Redesigning a nanobody against an acylphosphatase

The target was an acylphosphatase from Chitinophagaceae: MTTTHLLISGKVQGVFYRISAKKMADQLGVKGWIRNTPDGNVEALLQGDQDIINRFIAWCKKGPDGAQVSSVQVATKDNTALLTAASFEIVS

The starting nanobody, numbered sequentially along its chain, was: QVQLVESGGGLVQAGGSLRLSCAASESTLSDYTVGWFRQAPGPEREFVATIDFSGGSTYYRNSVKGRFTISRDNAKNTVYLQMNNMKPEDTAVYYCAADGEYSPSSRSDNEYWGQGTQVTVSS

A model of the two together, with the target as the first chain:
């Protein structure tokens, strides 16, 4: 089983990015987590159908009004233990 | 911890006006982007407006542009939502929220919500 990791860069903290992402993830059925990073970025780990994950990533490149997303770096990994959780959550 | 308290909700006739206030008691709102969200009878809270500290920028849901104005008064540590020309579809519980950048000295998620204030627009 695989997971998708995102590093989202730009003006993405303090713009309601994480709550907007959670709303989108819940609507699409994406599981995993999202957090602010100490270096000013947003990091997420995703599990779900690849089509749904691709739609979520497309939204992430835009973000909410007020965000200025400069990049979304995507990586796929084979560790899925954390993504057996039932929901998408904002974490620290 | 940031504690947010909304006030100013109530009953208003269509076409009328209300002003909501969001005050913080334990921290300075000027360090945060502050937003208003609302929940009508239905499944989800929806974005209404935000005011960005660092850029002085405001953003609005399309259906409220030209009718609602978000503003801040840092001396009073308060953010306002002026709602004019109100319509029945504006009826909802209105929530104030604050979102900050990462800080090792604050709450780990650095996102805060008020308890909500009811706004009802009668026709």
């Amino acid at each position: 089983m695989t997971t998708t990791h995102l590093l989202i860069s730009g003006k993405v903290q303090g713009v309601f990015y994480r709550i907007s992402a959670k709303k989108m993830a819940d609507q699409l059925g994406v599981k995993g987590w999202i957090r602010n990073t100490p270096d000013g970025n947003v990091e997420a780990l995703l599990q779900g159908d690849q089509d749904i994950i691709n739609r979520f990533i497309a939204w992430c490149k835009k973000g909410p009004d007020g965000a200025q997303v400069s990049s979304v770096q995507v990586a796929t990994k084979d560790n899925t233990a954390l993504l057996t959780a039932a929901s998408f959550e904002i974490v620290s | 911890q940031v504690q947010l308290v909304e006030s100013g909700g109530g009953l208003v006739q269509a076409g009328g006006s209300l002003r909501l206030s969001c005050a913080a008691s334990e921290s300075t709102l000027s360090d945060y982007t502050v937003g208003w969200f609302r929940q009508a009878p239905g499944p989800e809270r929806e974005f209404v407006a935000t005011i960005d500290f660092s850029g002085g920028s405001t953003y609005y849901r399309n259906s409220v542009k030209g009718r609602f104005t978000i503003s801040r008064d840092n001396a009073k540590n308060t953010v306002y939502l002026q709602m004019n020309n109100m319509k029945p579809e504006d009826t909802a519980v209105y929530y104030c929220a604050a979102d900050g950048e990462y800080s090792p000295s604050s709450r780990s998620d650095n996102e805060y919500w008020g308890q909500g204030t009811q706004v009802t627009v009668s026709s």

All structures and binding outcomes here were predicted by computer, not measured in the lab.

The first variant was D99W+Y102F, both in the binder's CDR3. D99 had hydrogen-bonded to the backbone of the target's V15 and F16 and formed a salt bridge with its R18, while Y102 lay against target N36, T37 and P38. Predicted binding came out far weaker than for the starting design, which remained the baseline. No reliable pose emerged. Tryptophan has no carboxylate to make those bonds, a plausible cause, though Y102 also lost its hydroxyl.

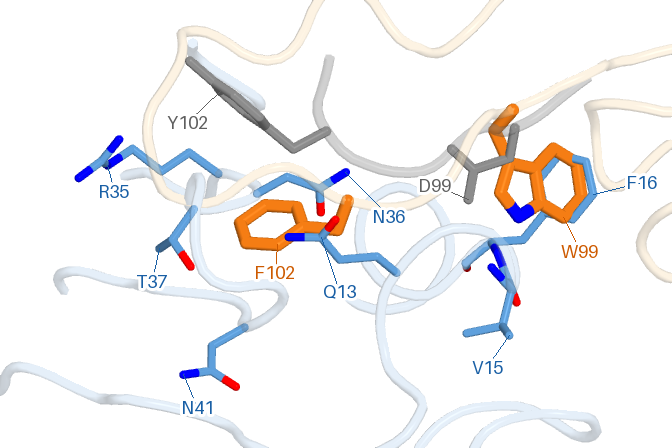
D99W+Y102F overlaid on the baseline pose near target Q13, V15, F16 and N36, with old side chains gray, new ones orange and target residues blue. Only one of the repeated predictions is pictured each time, with dashes for its possible hydrogen bonds; the discussion ignores those that don't recur across predictions.

A97M+Y102L replaced a small CDR3 residue touching the target's F16, along with the same tyrosine. The predicted verdict was a severely impaired binder. Its placement was uncertain, but methionine may have crowded F16, and leucine lacks a flat ring to lay against target P38.

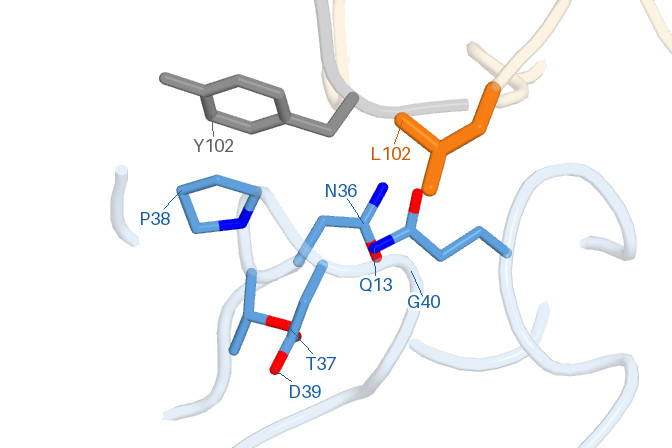
Y102L overlaid on the baseline pose beside target Q13 and N36 to P38.

A97G+D99F altered two binder residues that both rested on target F16. When these went in, predicted affinity fell sharply, and the complex had no dependable arrangement. Glycine removed a methyl group, and phenylalanine could not supply the aspartate's polar bonds.

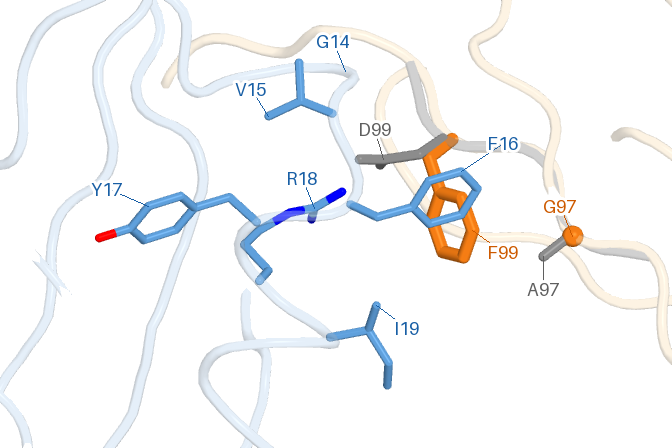
A97G+D99F overlaid on the baseline pose along target G14 to I19.

Next came T33I+A97R+D99S+S108L. Besides A97 and D99, this replaced T33 in CDR1, which hydrogen-bonded to the backbone of target G14, and S108 in CDR3, which bonded to target S92. Introducing them greatly lowered predicted binding and left no credible pose. An arginine beside the hydrophobic F16 and the loss of the acid were both suspects.

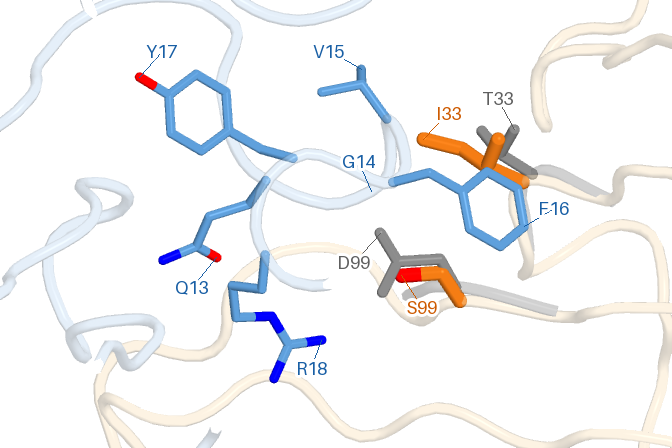
T33I and D99S overlaid on the baseline pose along target Q13 to R18.

Y59K+E101D+Y102V+S108P changed the CDR2 tyrosine lying on target D65 and G66, the CDR3 glutamate against target Q13, and again Y102 and S108. Modelled binding came out much weaker than for the baseline, with no settled pose. Losing two aromatic surfaces may have mattered, as may proline's constraint on the loop.

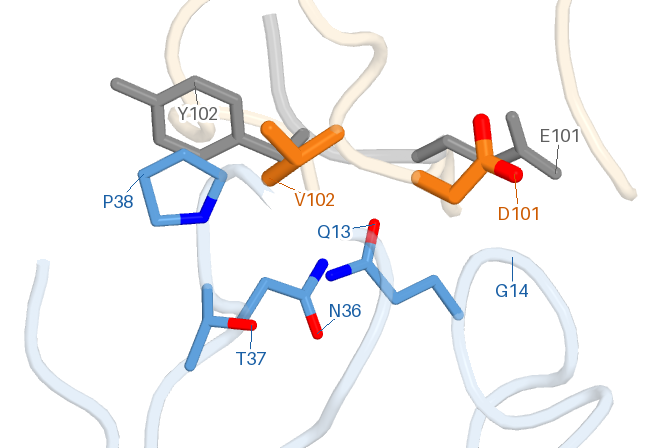
E101D and Y102V overlaid on the baseline pose near target Q13 and N36 to P38.

D99Y+N110A replaced two CDR3 partners of the target's R18, one through a salt bridge and one through a hydrogen bond. The prediction was for a badly impaired binder that could not be placed reliably. R18 was probably left short of polar partners.

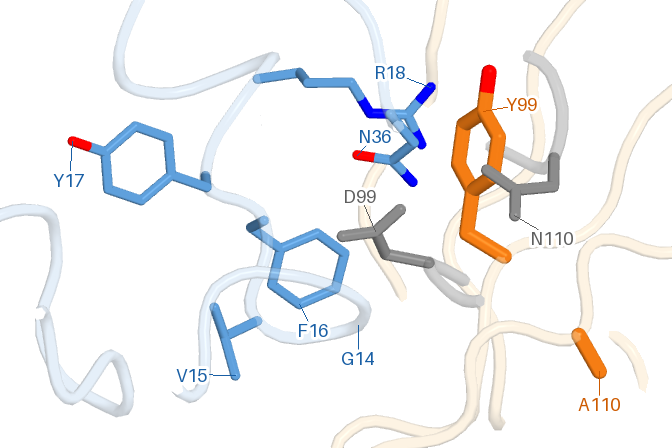
D99Y+N110A near target G14 to R18 and N36.

D52N+D99Y paired the same tyrosine with a change in CDR2, where D52 only grazed target K11. Predicted affinity again fell steeply, without a trustworthy pose. Since the other change was mild and peripheral, suspicion rested mainly on position 99.

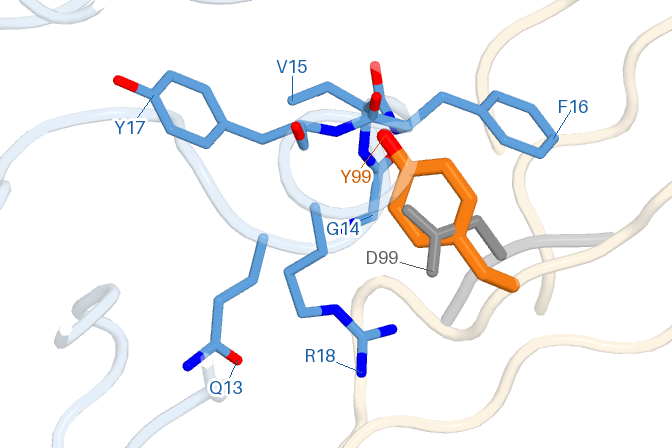
D99Y overlaid on the baseline pose along target Q13 to R18.

D99N+G100L changed the aspartate and the neighboring glycine, which lightly touched target G14, R18 and N36. The pair was expected to lower binding drastically, and no convincing complex formed. Asparagine keeps aspartate's shape without its charge, but leucine may simply have lacked room, so this did not isolate the charge.

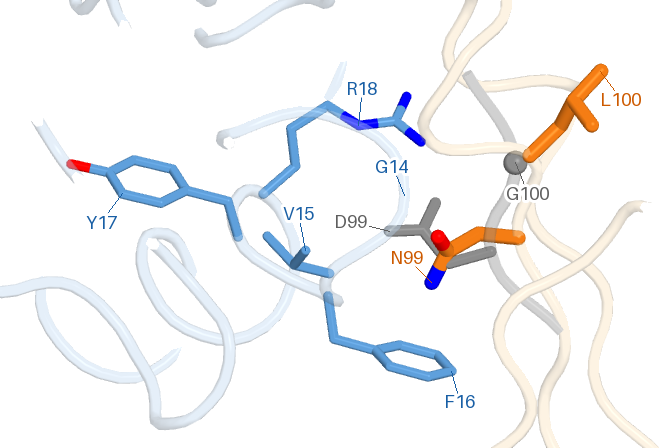
D99N+G100L overlaid on the baseline pose along target G14 to R18.

D99I+E111H replaced both CDR3 acids that formed salt bridges with target R18. Computed binding came out far below the baseline, and the pose was unresolved. Neither replacement offered the arginine a negative charge.

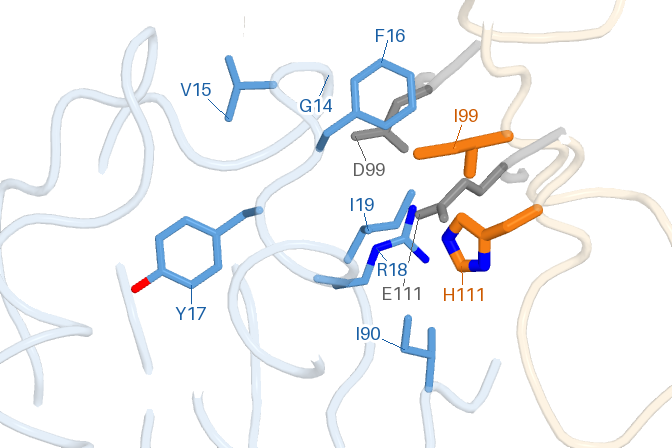
D99I+E111H near target G14 to I19 and I90.

D31N+T33G fell in CDR1, where D31 had no steady contact and T33 touched target F16 and bonded to the G14 backbone. The predicted verdict was an improved binder, and it became the baseline. G33 only brushed those residues, yet binder D99 gained a hydrogen bond to the G14 backbone, G100 bonded through its backbone to target N36, and D109 met target I90. The salt bridge from binder E111 to R18 disappeared. Removing the threonine may have let CDR3 settle closer, although D31N was not tested separately.

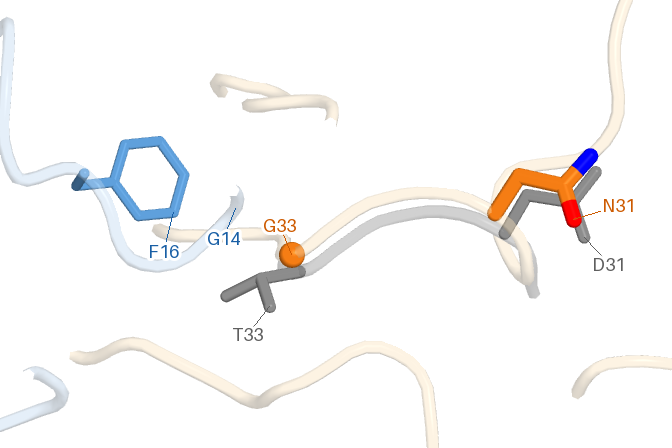
D31N+T33G with target G14 and F16.

G35I+G55S+N110D+E111V followed. In this baseline, binder G35 in CDR1 grazed target F16, G55 in CDR2 made no lasting contact, N110 skimmed target R18, and E111 rested on target I19. With these changes, predicted affinity rose, and all were carried forward. I35 and V111 both packed against F16, D110 formed a salt bridge with R18, and S55 stayed clear of the target. The pose shifted, bringing binder framework residue F47 onto target D65 and G66, and binder Y59 from D65 to Q68, while binder T50 left F16. Better burial of the F16 ring was a likely contributor.

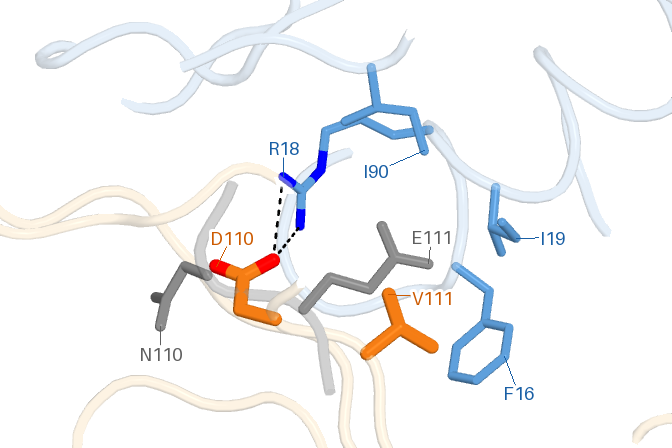
N110D and E111V near target F16, R18, I19 and I90.

D99E+E101H lengthened the aspartate that bonded to the target's G14 to F16 backbone and R18, and replaced a glutamate that touched target Q13 and now formed a salt bridge with K11. Introducing them lowered predicted binding, so the baseline stood. E99 kept the backbone bonds and the salt bridge, and H101 still touched Q13. Target K11 lost its salt bridges to binder positions 52 and 101, gaining a hydrogen bond from S57. This was the first substitution at 99 to retain a clear pose, suggesting that the carboxylate mattered, though its longer reach may have fitted less comfortably.

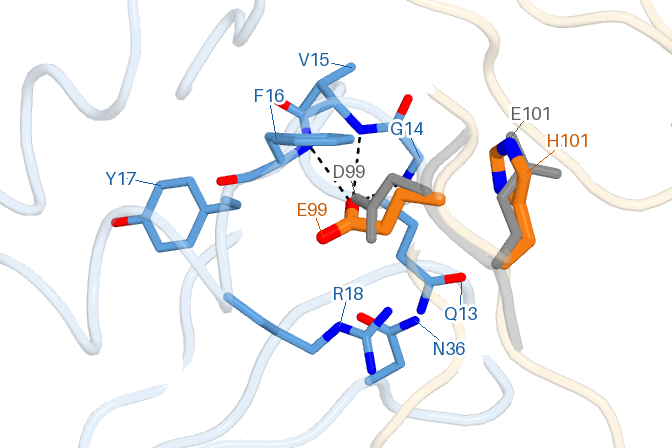
D99E+E101H near target Q13 to R18 and N36.

D52Y+D99H replaced the binder aspartates paired with target K11 and R18, respectively. The computed verdict was a heavily impaired binder with no secure placement. Histidine probably could not stand in for a carboxylate against the target's backbone amides.

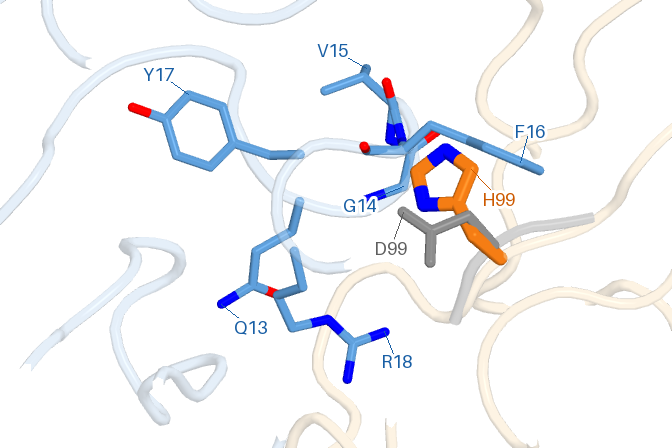
D99H overlaid on the baseline pose along target Q13 to R18.

In G33S+T50I+Y59I+Y102D, binder G33 and T50 had been in slight contact with target G14, Y59 lay on target G66 and Q68, and Y102 covered target N36 to P38. Predicted affinity dropped a long way, and no firm pose remained. Added bulk near G14 or the loss of either ring could have been responsible.

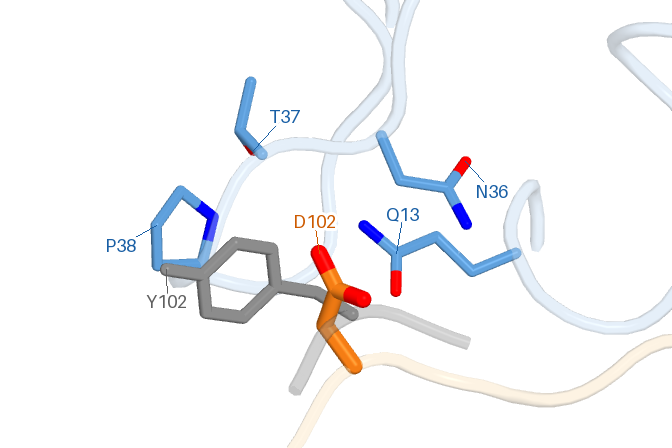
Y102D beside target Q13, N36, T37 and P38.

I35L+E101K reshaped a binder side chain on target F16 and reversed the charge of the one touching target K11 and Q13. Introducing them raised predicted binding, making this the new baseline. L35 reached V15 as well as F16, and K101 still rested on Q13. Target K11 traded its salt bridges for a hydrogen bond with binder S57, and binder D110 lost its bridge to R18. Leucine's fit may have supplied the gain. The same K11 exchange had occurred with D99E+E101H, so it alone was unlikely to explain that earlier decline.

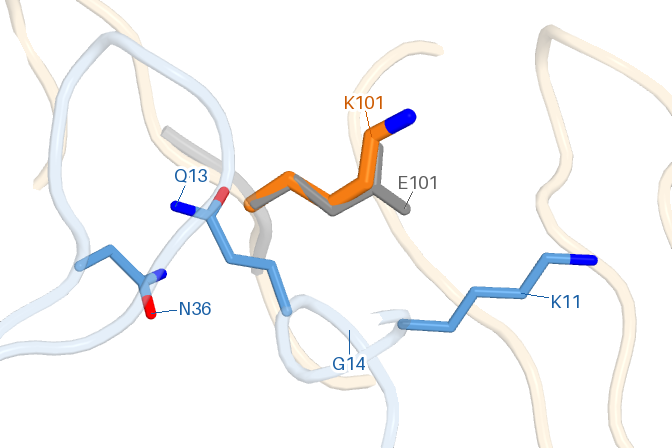
E101K near target K11, Q13, G14 and N36.

A98D+K101R changed a CDR3 alanine at the fringe of target F16 and the lysine on target Q13. Predicted binding came out far weaker than for the baseline, with no believable pose. Lysine to arginine is conservative, so a new charge near the hydrophobic contacts seemed the likelier problem.

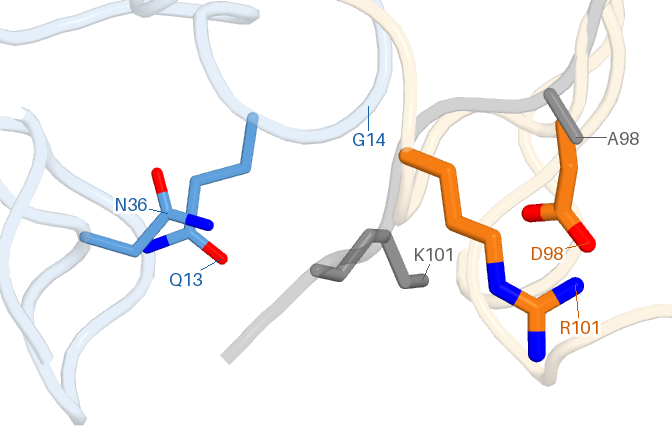
A98D+K101R overlaid on the baseline pose near target Q13, G14 and N36.

T50S+Y59G+G100D+S106N altered binder residues lightly touching the target (T50 at G14 and G66, S106 at S92), plus Y59 on target G66 and Q68, and G100, whose backbone bonded to target R18 and N36. The prediction was for a greatly impaired binder. The pose moved, and N106 gained hydrogen bonds to target E89 and I90. However, G59 lost the tyrosine's packing, D100 lost the N36 bond, and binder D99 and Y102 lost their bonds to target G14 and Q13. New contacts at the edge apparently could not repay a disturbed center.

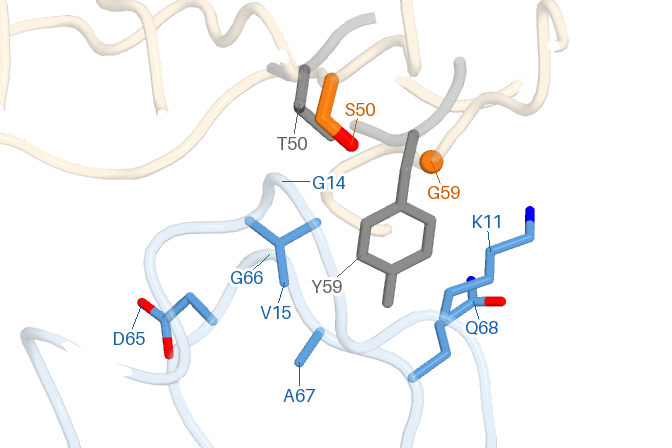
T50S and Y59G near target K11, G14, V15 and D65 to Q68.

Y59Q+D110Y replaced the binder tyrosine on target G66 and Q68 and an aspartate that now only skirted target R18. When these went in, predicted affinity fell. Q59 hydrogen-bonded to Q68 but no longer covered G66, and Y110 found no stable contact. Binder D99 lost its G14 bond, and S108 came away from target I90 and V91. The new hydrogen bond was perhaps a poor exchange for the ring's broad surface.

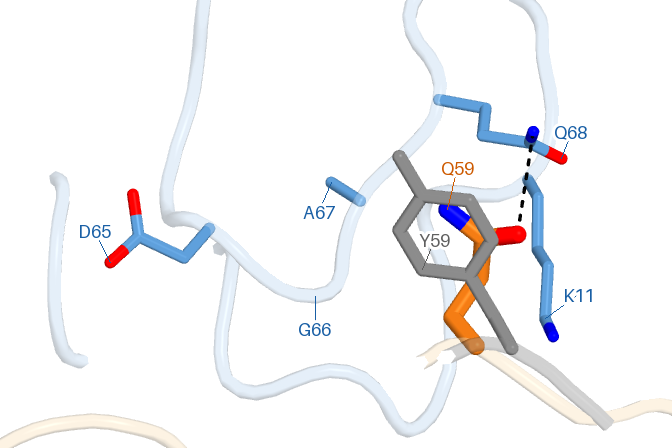
Y59Q near target K11 and D65 to Q68.

The best design was therefore the baseline reached with I35L+E101K. It carried D31N+T33G+G35L+G55S+E101K+N110D+E111V relative to the start, and was predicted to bind far better, with a confidently modelled interface.

Its sequence was: QVQLVESGGGLVQAGGSLRLSCAASESTLSNYGVLWFRQAPGPEREFVATIDFSSGSTYYRNSVKGRFTISRDNAKNTVYLQMNNMKPEDTAVYYCAADGKYSPSSRSDDVYWGQGTQVTVSS

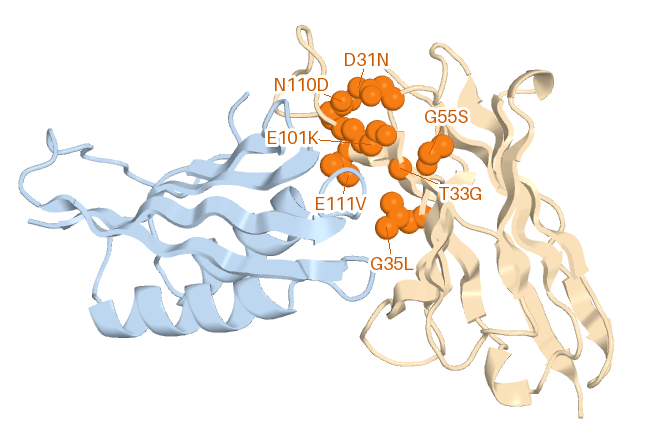
The final complex, with the target pale blue, the binder pale orange and side chains that differ from the start as orange spheres.

Against this target, the predictions favored an aspartate at binder position 99, bonding to the target's G14 to F16 backbone and pairing with R18. They favored enclosing target F16 with hydrophobic side chains, here the binder's L35, F37, A97, V111 and W113. Glycines at binder positions 33 and 100 suited the close approach to the target, while Y102 covered target N36 to P38, and F47 and Y59 covered the loop around target G66. Salt bridges from binder positions 52, 101, 110 and 111 appeared dispensable.

The predictions argued against removing the acid at 99, putting charges at 97 or 98, enlarging G100, or replacing either tyrosine. Because every variant combined changes, these remain inferences, best supported by the repeated results at position 99.